The starting design was a helical minibinder of 68 residues, and the model could not place it on its target with any confidence. That target was PhoU, the phosphate-specific transport system accessory protein from Aquificota.

Target sequence: MLLLKRRLEEIRERLINMAELADRMIEQSVKAIIEHKKDYLKDIDSMERELDKMEVENETMIITTIARYQPEAKYLRILLMDLFVNRDLERIGDHAENIKEQAERIIDKPKLKEYIDLPVMTDITIGMVRDAVKSLETLDTELARDVIARDDKVDKLNEQIIRELYTYMVEDPKNIKVGIRLITVSSNLERVADIATNLAEEVIYMKEGKMLRHQEIDKD

Starting binder: MSLEEFFKLMEKEVEEDEEDDEDDKISDRYYLLLLKSLITGKPDLDFKRKAYKKYKKKMEKKKKKKKQ

A model of the two together, with the target as the first chain:
């Protein structure tokens, strides 16, 4: 019991650290685009390798914890959720790598415009990732619902960015390739926000499922 | 320029880019379809799922390369 609970806390800390690393990768990759400076990209490859290493180590730790302790259903659900979170954080890292790859190609060309909506979209998205994982740590369904609500703003910003880029591409065909690359950046951010929303939904399901089960038992 | 002429030009720019490999062109085709759906105002759930599946396949191919 005590050793299992210590392992659960350690896994949670590892997942929080992994989420923070993924958020830094996204933030730095977008900042490179906004400021038109390659220096923000220099550490992204090593951060991706660290994230990949964390994913493998976390998965192994979760699986061996299940095998060794054969936990009761309550703790098994937590550990299975941790496996989903671990995989989803690695997917967020893959999106961050895509953004970095686009950023490299965008910066090689003249700056298309000043980017007003992209920084706002990015800040909302990384906040959603951080808060989704934080809501898991505390089973805070109010925070999880707030994460879900923010997805609407990200979706609207994504559409707004893409429509604006369309006008630049129509005005000058030389802008088509950089336009596609910026659309790719915006769409990858929207995918990251979708993943954060799905994580928050799992937090709500896990706590409401527990509440529903307790209610049914108490009816006896 | 008409909307149809623009998308034909966009397809041309995607296919004729000498710096892009085939994986890059697959990605660009996906985002061309996304733009088309948004601008024409006719989102299609099957289209979104197909496009997302193609994107996901690309991401999993990159994961395989990294983990080896």
């Amino acid at each position: 019991m005590l050793l299992l609970k210590r392992r659960l806390e350690e896994i949670r800390e590892r997942l929080i650290n992994m989420a923070e690393l993924a958020d830094r990768m996204i933030e730095q990759s977008v900042k490179a685009i906004i400021e038109h400076k390659k220096d923000y990209l220099k550490d992204i490859d090593s951060m991706e390798r660290e994230l990949d290493k964390m994913e493998v180590e976390n998965e192994t730790m979760i699986i061996t914890t299940i095998a060794r302790y054969q936990p009761e259903a309550k703790y098994l659900r937590i550990l299975l959720m941790d496996l989903f979170v671990n995989r989803d954080l690695e997917r967020i890292g893959d999106h961050a790598e895509n953004i970095k790859e686009q950023a490299e190609r965008i910066i090689d060309k003249p700056k298309l415009k000043e980017y007003i909506d992209l920084p706002v979209m990015t800040d909302i998205t990384i906040g959603m990732v951080r808060d989704a994982v934080k809501s898991l740590e505390t089973l805070d369904t109010e925070l999880a619902r707030d994460v879900i609500a923010r997805d609407d703003k990200v979706d609207k910003l994504n559409e707004q960015i893409i429509r604006e880029l369309y006008t630049y591409m129509v005005e000058d065909p030389k802008n088509i390739k950089v336009g596609i690359r910026l659309i790719t950046v915006s769409s990858n951010l929207e995918r990251v926000a979708d993943i954060a929303t799905n994580l928050a939904e799992e937090v709500i399901y896990m706590k409401e499922g527990k509440m529903l089960r307790h209610q049914e038992i108490d009816k006896d | 320029m008409s909307l149809e002429e623009f998308f034909k030009l966009m397809e041309k720019e995607v296919e004729e880019d000498e710096e892009d490999d085939e994986d890059d062109k697959i990605s660009d085709r996906y985002y061309l379809l996304l733009l088309k759906s948004l601008i024409t105002g006719k989102p299609d759930l099957d289209f979104k799922r197909k496009a997302y599946k193609k994107y996901k396949k690309k991401m999993e191919k990159k994961k395989k390369k990294k983990k080896q």

Every structure and outcome here came from computation, with nothing measured at the bench. Each round was compared with the best design so far, which we will call the reference.

## Round 1: position 6

We begin in the binder's first helix, with phenylalanine 6 to asparagine. By the model, this design was far more likely to bind. A defined pose appeared, with Asn6 hydrogen-bonded to the target's Tyr166 and resting against Val170. A small amide may suit this spot because it can pair with the tyrosine hydroxyl, though there was no reliable earlier pose for comparison. This became the reference.

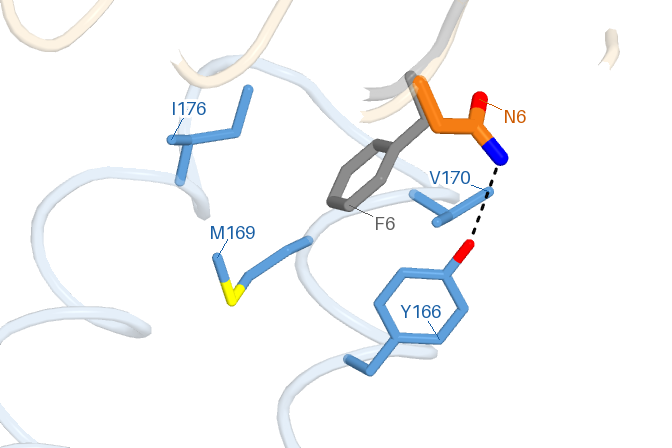
Phenylalanine 6 to asparagine, with the old side chain gray, the new one orange, and target Tyr166, Met169, Val170 and Ile176 blue. The close-ups each come from a single predicted structure, whose polar contacts are dashed; the text counts only contacts that most of the models share.

## Round 2: positions 32, 39 and 62

Leucine 32 to valine and isoleucine 39 to valine, in the second helix, came with lysine 62 to glutamate, in a loop. The modelled interaction got weaker. Val32 met the target's Ile180, which leucine had only grazed, and Val39 stayed against Tyr166. Reversing the charge at 62, however, removed a salt bridge to the target's Glu101. That was a plausible cost, but no mutation was tested alone, and the reference stood.

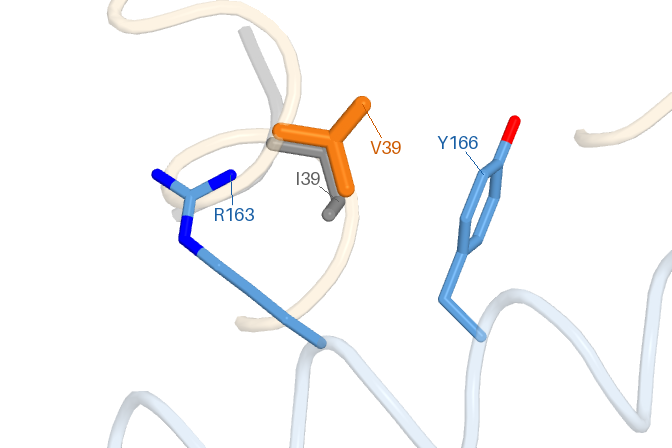
Isoleucine 39 to valine, beside target Arg163 and Tyr166.

## Round 3: position 13

Glutamate 13 to valine, in the first helix, came out ahead in the prediction. The glutamate had lain against the target's Ile176; valine kept that contact and added Lys177. A compact nonpolar group probably suited the isoleucine and the lysine's hydrocarbon stem better than a charged one did. Val13 was carried forward.

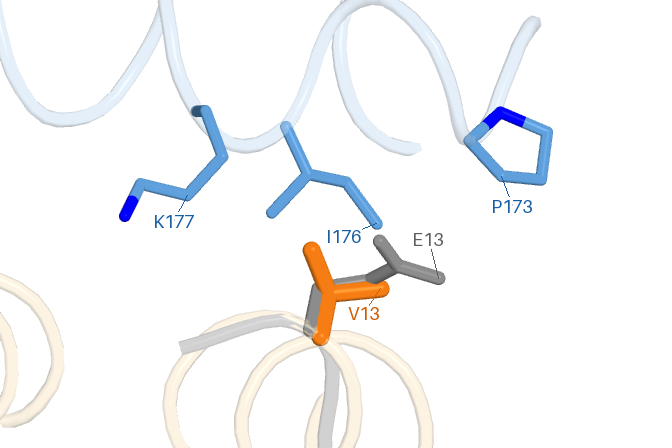
Glutamate 13 to valine, near target Pro173, Ile176 and Lys177.

## Round 4: position 43

Proline 43 to tyrosine, in a loop, left the prediction about level. Neither side chain held a lasting contact with PhoU. Elsewhere, the binder's Ile39 reached the target's Arg163, and its Tyr52 reached Arg191, without evident benefit. The reference kept its proline.

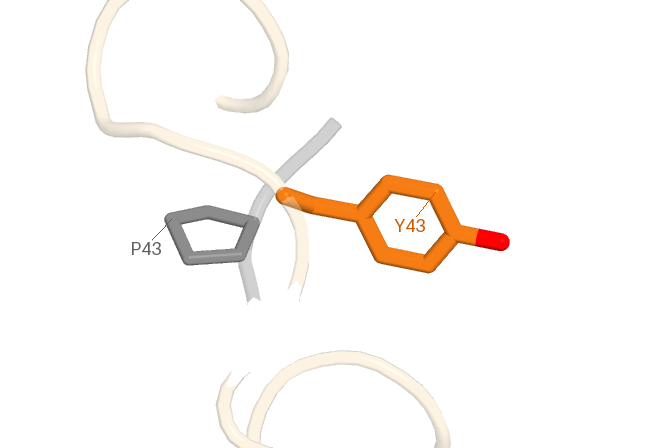
Proline 43 to tyrosine, with no target residue close enough to draw.

## Round 5: position 37

With serine 37 to alanine, in the second helix, the modelled interaction was essentially unchanged. Neither residue engaged the target, and losing a salt bridge from binder Lys66 to target Glu48 seemed to matter little. The mutation was not kept.

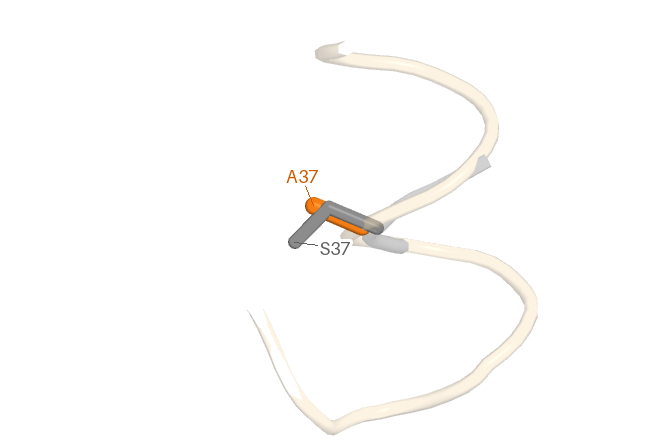
Serine 37 to alanine, with no target residue within drawing range.

## Round 6: positions 3, 10 and 43

Leucine 3 to lysine and methionine 10 to phenylalanine, both in the first helix, joined proline 43 to tyrosine. The combination was less likely to bind, by the model, and was dropped. Position 3 still only brushed the target's Tyr166, Phe10 inherited methionine's neighbours Tyr166, Met169 and Ile176, and Tyr43 found no steady partner. The binder's Leu9 slipped off the target's Pro173, but the contacts gave no clear explanation.

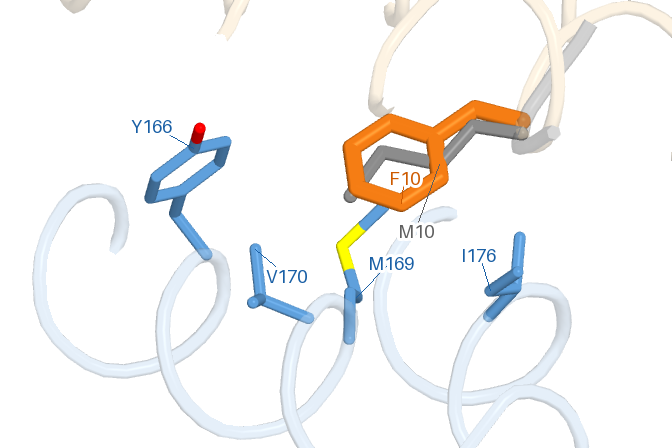
Methionine 10 to phenylalanine, among target Tyr166, Met169, Val170 and Ile176.

## Round 7: positions 13, 59 and 62

Next came valine 13 to tryptophan, methionine 59 to glutamine in the third helix, and lysine 62 to arginine. Together they fell behind in the prediction. Trp13 spread over the target's Pro173, Lys174 and Ile176 but left Lys177. Position 59 remained marginal to the target's Asn98, Arg62 preserved the bridge to Glu101, and binder Lys66 lost its bridge. Tryptophan may have been too bulky, though it was not tested separately. None was retained.

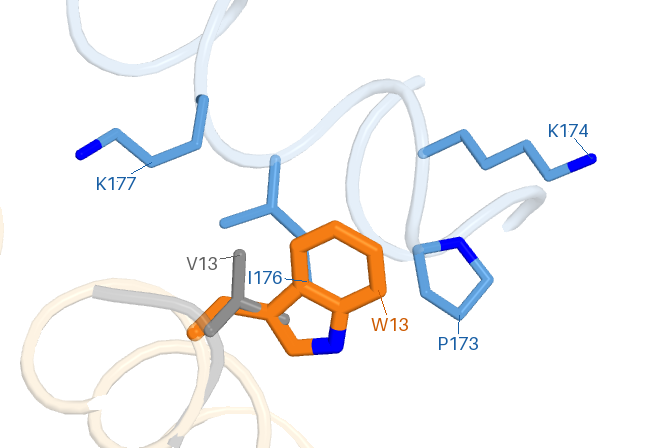
Valine 13 to tryptophan, with target Pro173, Lys174, Ile176 and Lys177.

## Round 8: position 20

Aspartate 20 to tryptophan, in the loop after the first helix, made the modelled interaction much weaker. The aspartate had formed salt bridges with the target's Lys177 and Arg181, whereas tryptophan merely leaned on Arg105 and Arg181. The binder's Asp28 also switched from Lys177 to Arg181, and Lys66 again lost its bridge. This positive patch apparently needed a negative partner, so Asp20 stayed.

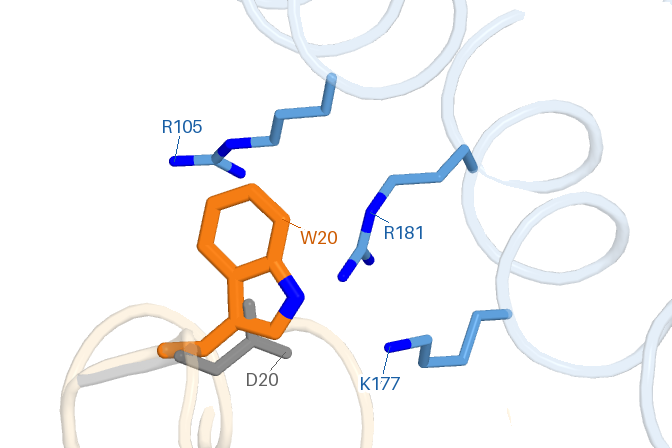
Aspartate 20 to tryptophan, facing target Arg105, Lys177 and Arg181.

## Round 9: positions 10, 38 and 43

Methionine 10 to phenylalanine and proline 43 to tyrosine returned, now with leucine 38 to valine in the second helix. This design was more likely to bind, by the model. Phe10 kept methionine's partners. Val38 retained the target's Ile162 and Arg163, including a backbone hydrogen bond to the arginine, but gave up Glu159, which Tyr43 now touched. Binder Lys48 gained salt bridges to target Glu190 and Asp194, while Lys62 lost its bridge.

Perhaps the shorter valine made room for the tyrosine, but valine was never tried alone. All three mutations entered the reference.

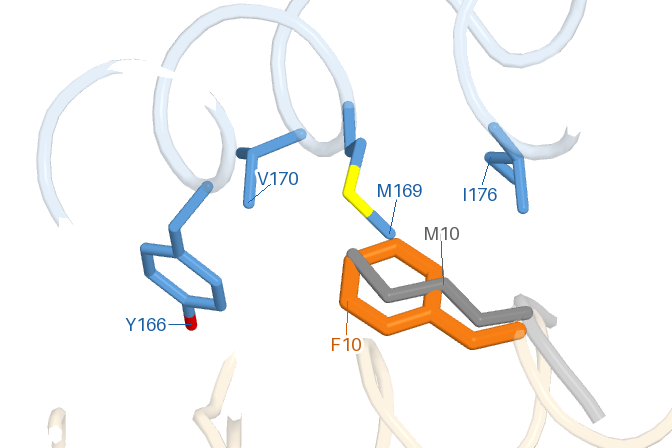
Methionine 10 to phenylalanine, beside target Tyr166, Met169, Val170 and Ile176.

## Round 10: positions 17, 32 and 43

Aspartate 17 to serine, in a loop, accompanied leucine 32 to lysine and tyrosine 43 to tryptophan. The design came out far behind in the prediction, and its placement became uncertain. In the reference, these positions had met the target's Lys177, Ile180 and Glu159, respectively. Removing a salt bridge or putting a charge against isoleucine could each have hurt. The reference remained.

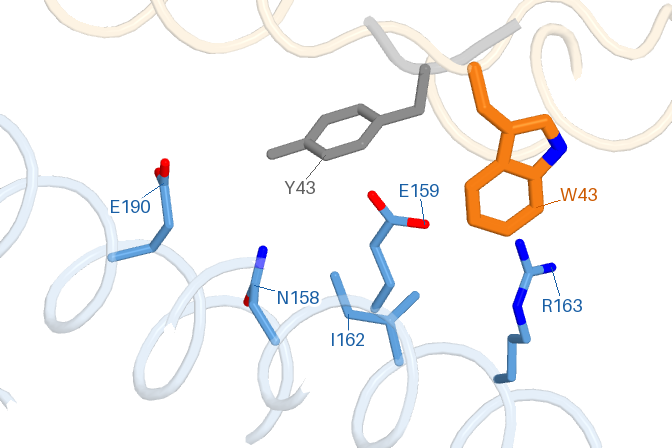
Tyrosine 43 to tryptophan, laid onto the reference pose near target Glu159, Ile162 and Arg163.

## Round 11: position 32

After leucine 32 to isoleucine alone, the binder was far less likely to bind, by the model. Leucine had rested on the target's Ile180; with its isomer, no dependable pose emerged. Isoleucine branches closer to the backbone, as does the valine of round 2, so shape may have mattered as well as nonpolar character. Leu32 was retained.

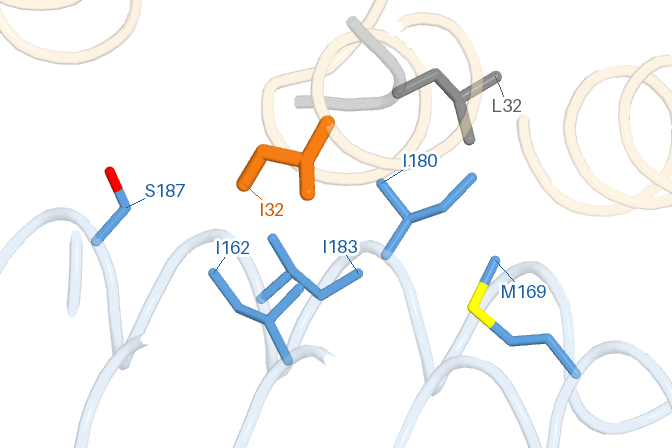
Leucine 32 to isoleucine, laid onto the reference pose near target Met169, Ile180 and Ile183.

## Round 12: positions 7 and 17

Phenylalanine 7 to methionine, in the first helix, was paired with aspartate 17 to serine. The modelled interaction weakened sharply. The binder shifted, losing the contact from position 7 to the target's Tyr166 and the bridge from 17 to Lys177. Its Tyr43 and Lys48 also lost partners. The ring, the charge or both may have anchored the pose, and neither mutation was kept.

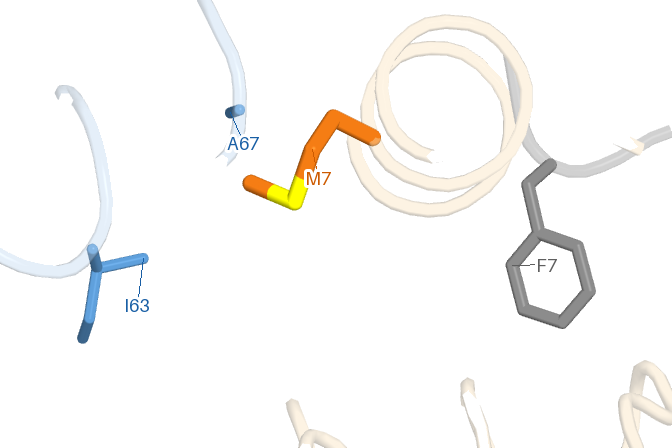
Phenylalanine 7 to methionine, with the old binder laid onto the new pose near target Ile63 and Ala67.

## Round 13: position 31

Tyrosine 31 to asparagine, in the second helix, finished behind in the prediction. The tyrosine had lain across the target's Ile183, Thr184 and Ser187 and hydrogen-bonded to Asn188. Asparagine still touched Ile183 and hydrogen-bonded to Thr184, but missed Ser187 and Asn188, and binder Lys48 let go of target Asp194. The tyrosine's reach probably mattered, and it stayed.

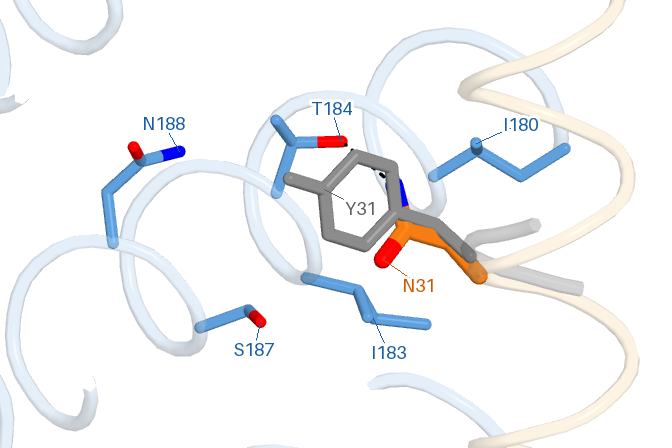
Tyrosine 31 to asparagine, along target Ile183, Thr184, Ser187 and Asn188.

## Round 14: positions 7 and 56

Phenylalanine 7 to tryptophan and lysine 56 to tyrosine, the latter in the third helix, gave a weaker modelled interaction. Tyr56 reached the target's Arg91 and His95, where lysine had held no lasting contact, but Trp7 lost Tyr166. As in round 12, replacing Phe7 cost that contact, which may have outweighed the gains. Both were set aside.

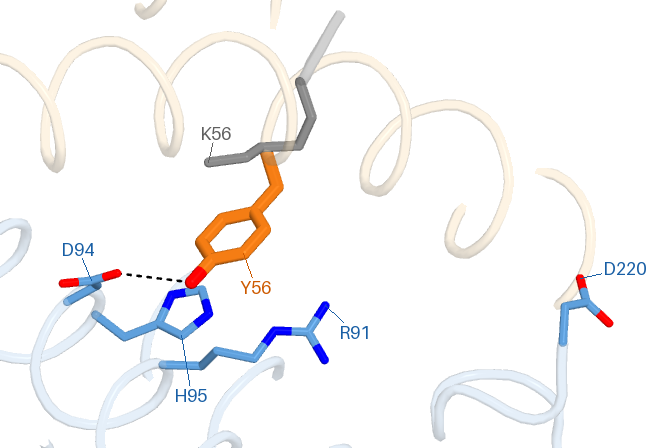
Lysine 56 to tyrosine, near target Arg91, Asp94 and His95.

## Round 15: positions 34 and 45

Leucine 34 to isoleucine, in the second helix, came with leucine 45 to lysine, in the third. The pair came out ahead in the prediction. Ile34 only skimmed the target's Ser187 and now Ile162, while position 45 lost its contact with Gln215. The benefit may have been indirect: binder Tyr30 gained a hydrogen bond to target Arg191, and Lys67 a salt bridge to Glu90. Both mutations were kept, with neither individually credited.

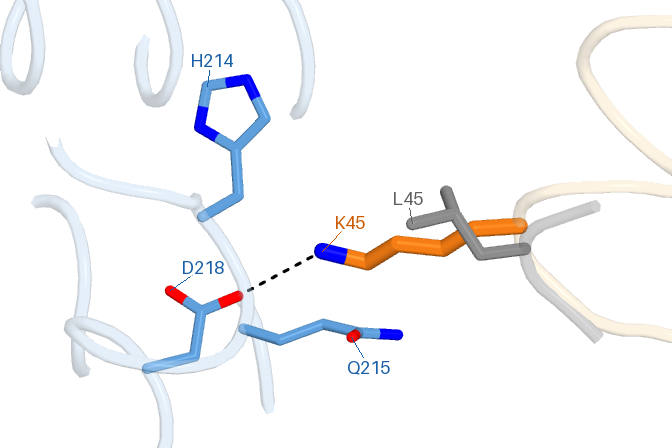
Leucine 45 to lysine, near target His214, Gln215 and Asp218.

## What the predictions favor

Round 15 gave the best design overall, with a confidently modelled interface and a far higher predicted likelihood of binding than the start. It carried Asn6, Phe10, Val13, Ile34, Val38, Tyr43 and Lys45.

Final binder: MSLEENFKLFEKVVEEDEEDDEDDKISDRYYLLILKSVITGKYDKDFKRKAYKKYKKKMEKKKKKKKQ

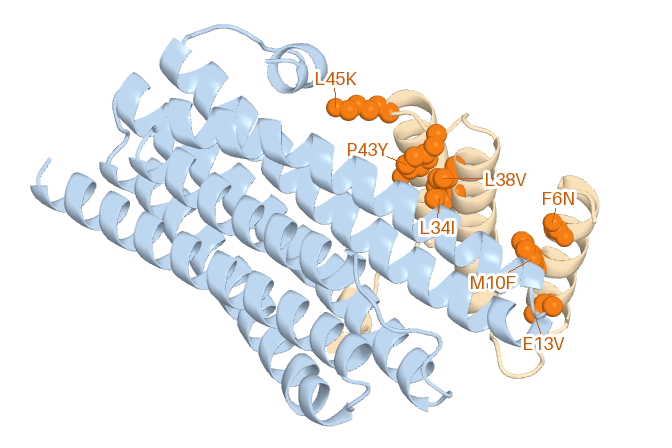
The final complex, with the target pale blue, the binder pale orange, and side chains that differ from the start as orange spheres.

For this helical face of PhoU, the predictions favored covering the target's Tyr166, Met169, Ile176, Ile180 and Ile183 with well-fitted nonpolar side chains: binder Phe7, Phe10, Val13, Leu32 and Leu35. They favored a small amide at binder position 6, hydrogen-bonding to Tyr166, and a tyrosine at 31, long enough to reach the target's Asn188.

Around that core, they favored complementary charges. Binder aspartates 17, 20 and 28 met the target's Lys177, while Lys48 and Lys67 met its acidic patches at Glu190 and Asp194, and at Glu90 and Asp94.

The clearest things to avoid were trading Asp20 for a bulky neutral ring, shortening Tyr31, and swapping Leu32 even for its isomer. Replacing Phe7 or Asp17, or enlarging Val13, also looked unfavorable, although those changes were only tried in combinations.